# Side-chain replacements in a minibinder against an endolysin

The target is the endolysin from Agrilactobacillus composti.

Target sequence: MHLLQIQQEMGRDSMANLFADVSSYQPDELTYIKDLGAMGVVVKATQGSADGTNYKNPKALNQTQSALKAGLQTHLYHYALYTGQQDAYNEADFFDSYAKELGFDGDCVMVVDVEDPGIAQTAVFDNTVAFLQRLRDLGWAKLAVYSMASWFLQDKLPTDDAIWVASYDVAQSGVDGATAWQFTNSYNGLPLDMSYDYTGLFTVEQF

Starting binder sequence: MGMIDRVLDALEEGDEEAAKKLLIAFLKFQVGLEGVDVSKMNFEKHRENPEKFRILLRQLQSTKSEEYLEEILQ

All structures and changes in binding described here are predicted, not measured.

Variant 1. If p.Arg58Ser were made in the starting binder, our first template, binding would probably be compromised. In helix 4, Arg58 forms a salt bridge with target Asp193, hydrogen-bonds with Asn185 and lies against Pro191. Serine keeps only a contact with Asn185, and is presumably too short, as well as uncharged, to do the rest.

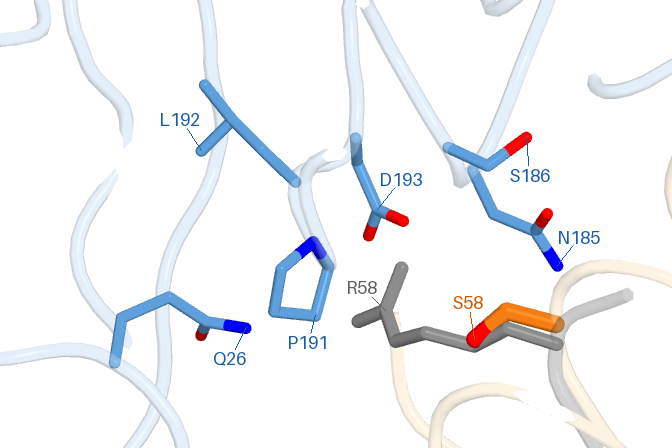
Binder p.Arg58Ser, with the old side chain gray, the new one orange, and target residues including Asn185, Pro191 and Asp193 blue. Throughout, dashed lines are the polar contacts of just the one model drawn; the text follows the consensus of the predictions, so the two can differ.

Variant 2. The helix 1 pair p.Met3Tyr and p.Asp5Tyr is likely detrimental to binding, relative to the template. Tyr3 reaches target Met148, while Tyr5 trades a hydrogen bond to target Ser23 for contacts around Asn185 and Pro191. The binder shifts, losing hydrogen bonds from its Asp9 to target Tyr25 and its Gln30 to target Glu115. The new contacts may not repay that disturbance.

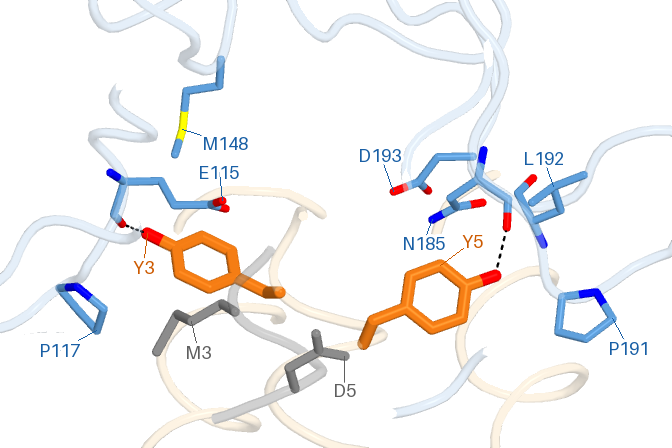
Binder p.Met3Tyr and p.Asp5Tyr, with target Glu115, Pro117, Met148, Asn185 and Pro191.

Variant 3. Following p.Met1Trp and p.Arg58Thr, the target is predicted to be bound far worse than by the template. The binder's terminal Met1 nestles among target Tyr77, Asp113, Tyr146 and Trp164, all on strands. The variant cannot be placed reliably. Tryptophan may be too bulky, and threonine cannot supply the Arg58 salt bridge, but their effects cannot be separated.

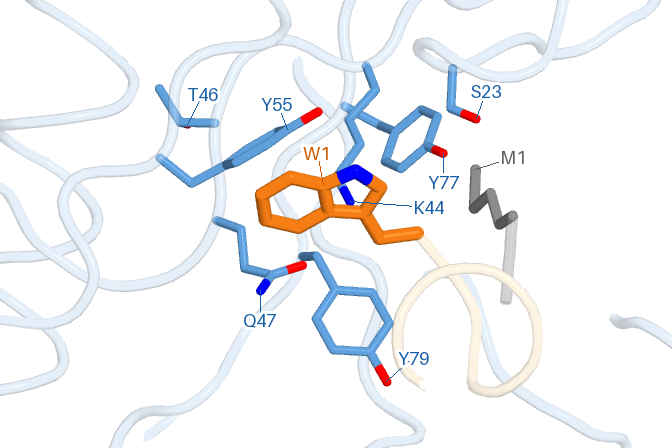
Binder p.Met1Trp laid onto the template's pose, with target Lys44, Tyr77 and Tyr79.

Variant 4. The sequence containing p.Asp5Tyr alone is expected to bind much more loosely. Asp5 hydrogen-bonds to target Ser23 and rests against Tyr25; with tyrosine, no dependable arrangement emerges. A small polar group seems to suit this spot, and the milder loss in variant 2 suggests that Tyr3 partly compensates there.

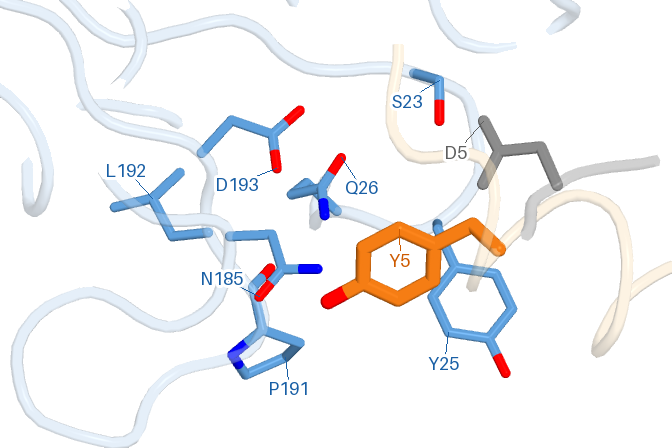
Binder p.Asp5Tyr, with target Ser23, Tyr25, Asn185 and Pro191.

Variant 5. Provided p.Gln61Ile is present, the binder's modelled hold loosens sharply. Gln61, in helix 4, leans on target Tyr168 and hydrogen-bonds to Asn185. The variant's contacts are uncertain, but isoleucine's branched hydrocarbon cannot make that bond, which may account for the loss.

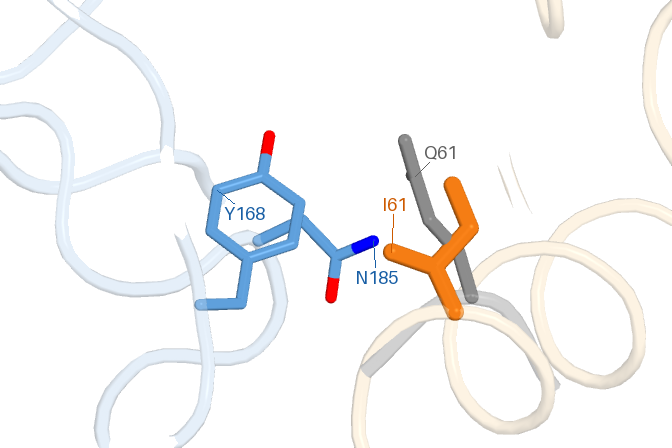
Binder p.Gln61Ile laid onto the template's pose, with target Tyr168 and Asn185.

Variant 6. If p.Arg6Leu were made, binding would probably be severely compromised. From helix 1, Arg6 lies against target Tyr79 and forms a salt bridge with Asp116. Leucine offers nonpolar surface without arginine's reach or charge, a plausible reason why the binder finds no convincing position.

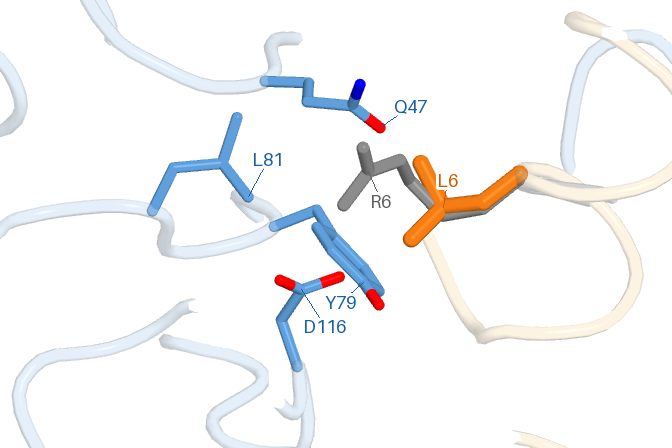
Binder p.Arg6Leu laid onto the template's pose, with target Tyr79 and Asp116.

Variant 7. Combining p.Ala25Val with p.Arg58Ile is likely very detrimental to binding. In helix 2, valine touches target Pro117 just as alanine does. Ile58 keeps target Pro191 but gives up the bonds to Asn185 and Asp193. That echoes variant 1, although valine may also contribute.

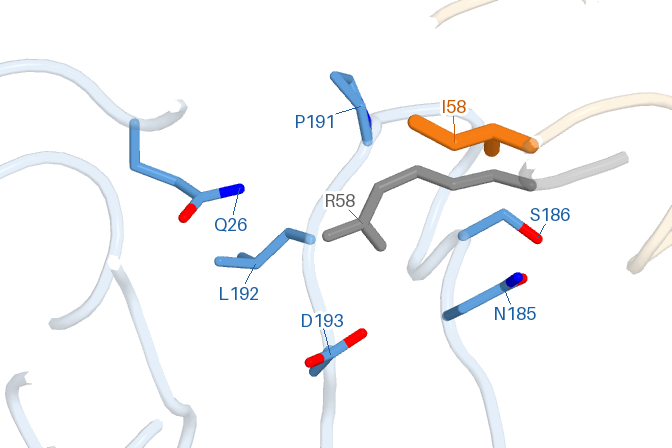
Binder p.Arg58Ile, with target Asn185, Pro191 and Asp193.

Variant 8. Following p.Arg6Glu, the target is expected to be bound far worse than by the template. There is no trustworthy geometry to inspect, but the replacement puts a negative charge where arginine pairs with target Asp116, so attraction may turn into repulsion.

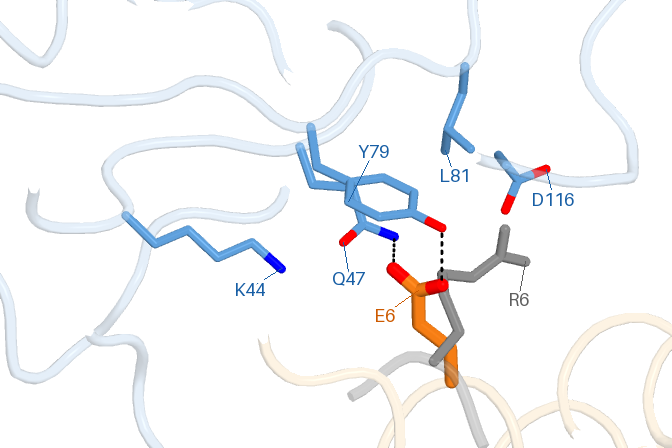
Binder p.Arg6Glu, with target Lys44, Tyr79 and Asp116.

Variant 9. The sequence containing p.Gln30Lys and p.Ser62Ala is predicted to bind more tightly. In helix 2, Lys30 turns glutamine's hydrogen bond with target Glu115 into a salt bridge. In helix 4, Ala62, like serine, only grazes the target loops around Asp169 and Asn185. The charge pair is the more obvious explanation, though neither replacement is tested alone. This variant becomes the template.

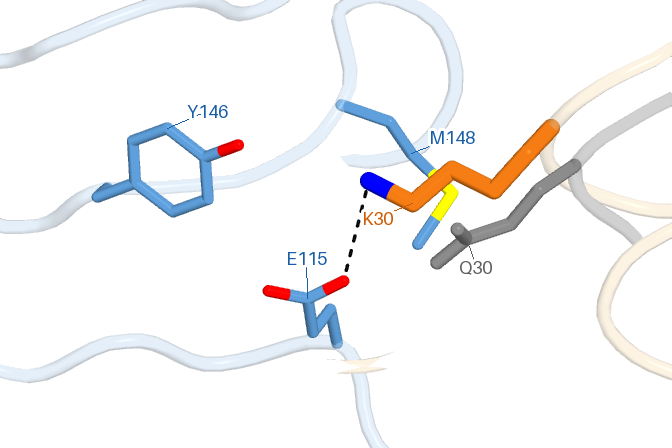
Binder p.Gln30Lys, with target Glu115, Tyr146 and Met148.

Variant 10. Provided p.Glu12Lys and p.Ala62Ser are present, the binder's computed hold tightens. In helix 1, Glu12 hardly reaches target Tyr25, whereas lysine's longer chain settles against it. Binder position 62 returns to serine and remains at the fringe of the interface. Either replacement could matter, and both pass into the template.

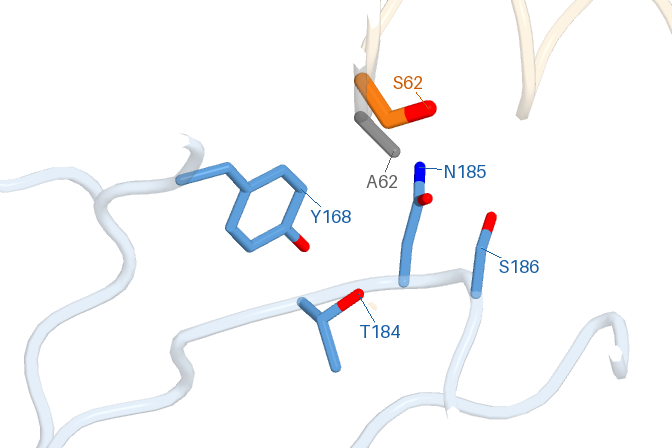
Binder p.Ala62Ser, with target Tyr168, Asn185 and Ser186.

Variant 11. If p.Arg6Ile were made, binding would probably be greatly compromised. As with leucine and glutamate, the binder's placement becomes unreliable. All three lack the long, positive side chain that meets target Tyr79 and Asp116, which suggests that this combination is what the site needs.

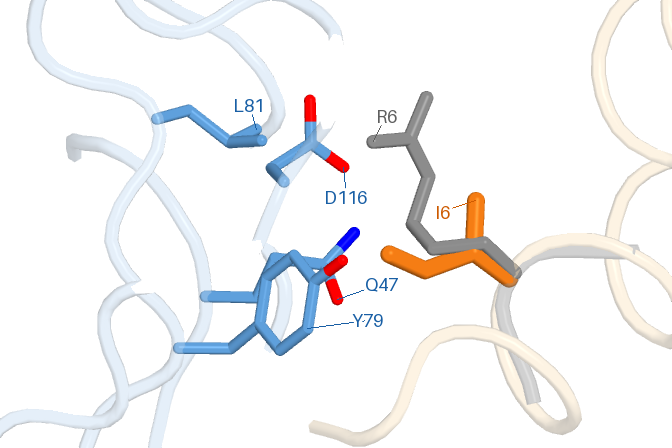
Binder p.Arg6Ile laid onto the template's pose, with target Tyr79 and Asp116.

Variant 12. The replacement p.Arg54Glu is likely beneficial for binding, relative to the template. Arg54, in helix 4, touches target Tyr25 and Pro191 and hydrogen-bonds to the Tyr25 backbone; glutamate keeps only Pro191. Elsewhere, the backbone of binder Met1 switches a hydrogen bond from target Tyr146 to Asp193. These contacts do not readily explain the gain. Glu54 joins the template.

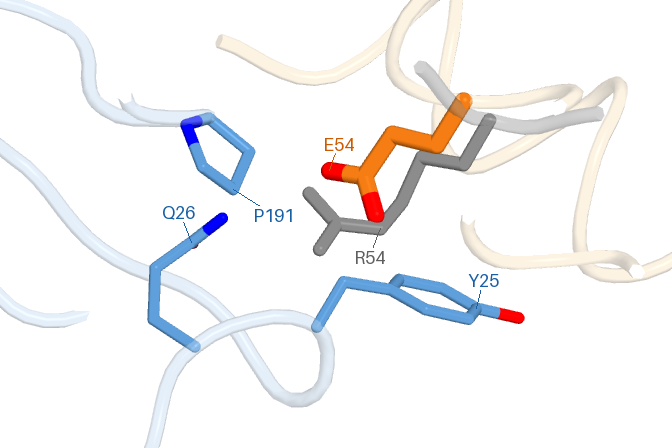
Binder p.Arg54Glu, with target Tyr25, Gln26 and Pro191.

Variant 13. Following p.Met3Phe, the target is predicted to be bound about as well as by the template. Both side chains meet target Pro117, but a hydrogen bond from the binder's backbone to target Glu115 gives way to packing against that residue. The exchange may roughly balance, and Met3 stays.

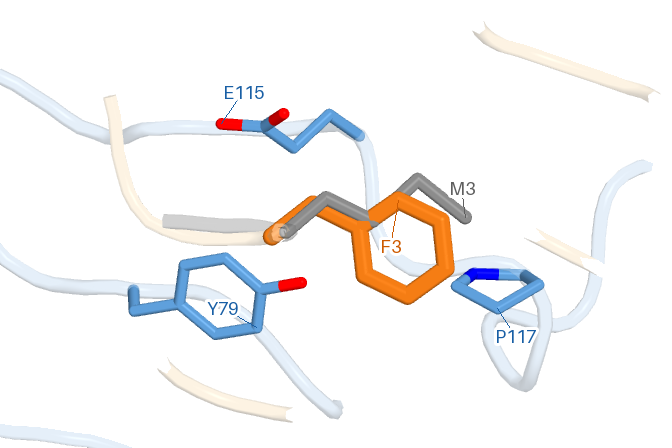
Binder p.Met3Phe, with target Tyr79, Glu115 and Pro117.

Variant 14. The sequence containing p.Lys12Glu is expected to bind with essentially unchanged tightness. In the current template, Lys12 only brushes target Tyr25, while glutamate hydrogen-bonds to it. Either charge seems acceptable, which cautions against crediting lysine alone for variant 10. The template keeps Lys12.

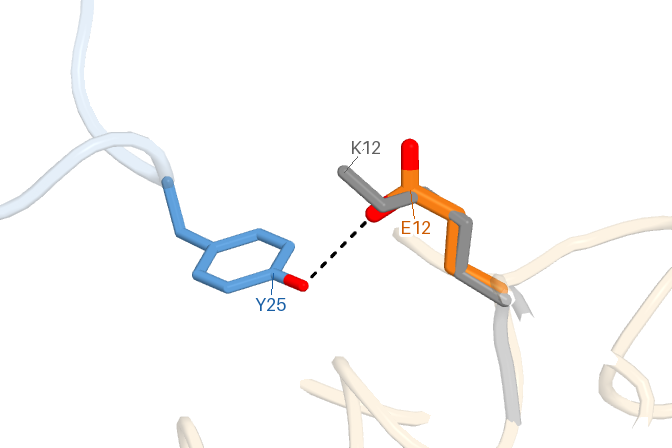
Binder p.Lys12Glu, with target Tyr25.

Variant 15. Provided p.Phe29Met is present, the binder's predicted hold tightens. In helix 2, Phe29 makes only glancing contact with target Pro117 and Met148. Methionine fits against target Pro117 and Trp151, perhaps because a flexible chain follows this nonpolar surface better than a rigid ring. Met29 is carried forward.

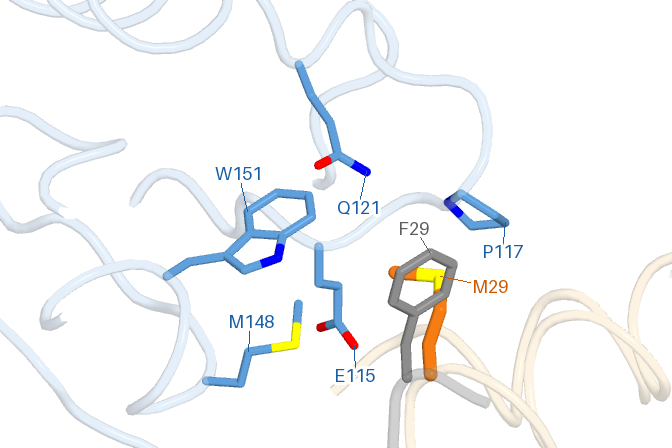
Binder p.Phe29Met, with target Pro117, Met148 and Trp151.

The best design overall is variant 15, which carries p.Glu12Lys, p.Phe29Met, p.Gln30Lys and p.Arg54Glu. It is predicted to bind far better than the starting binder, and its interface is modelled with confidence.

Final binder sequence: MGMIDRVLDALKEGDEEAAKKLLIAFLKMKVGLEGVDVSKMNFEKHRENPEKFEILLRQLQSTKSEEYLEEILQ

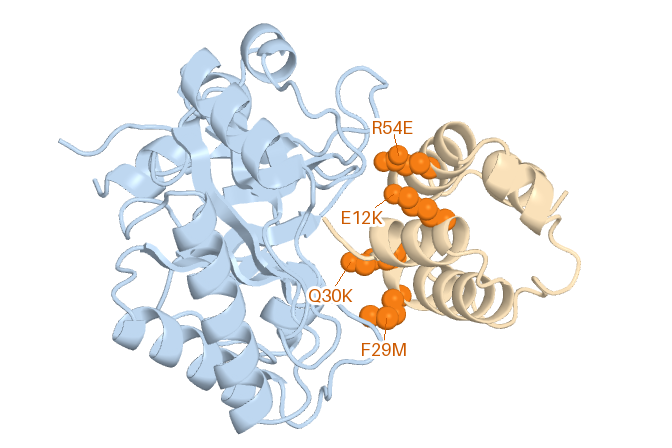
The whole final complex, with the target pale blue, the binder pale orange, and side chains that differ from the start as orange spheres.

What does this target want from a binder? The predictions favor long, positive side chains facing its acidic loop residues: binder Arg6 at Asp116, Arg58 at Asp193 and probably Lys30 at Glu115. They also favor hydrogen-bonding side chains, with binder Asp5 at target Ser23 and Gln61 at target Asn185, and a flexible, nonpolar Met29 against target Pro117 and Trp151.

In the model, binder Met1 sits among the target's strands, Leu8 and Asp9 meet target Tyr25, and Ala25 meets target Pro117, though none of these is varied alone. Binder position 3 accepts methionine or phenylalanine and position 12 lysine or glutamate. Position 54 does better with glutamate than arginine, so positive charge is not favored everywhere.

The predictions argue against nonpolar or acidic replacements for binder Arg6, a short neutral residue for Arg58, a bulky ring for Asp5 and a branched hydrocarbon for Gln61.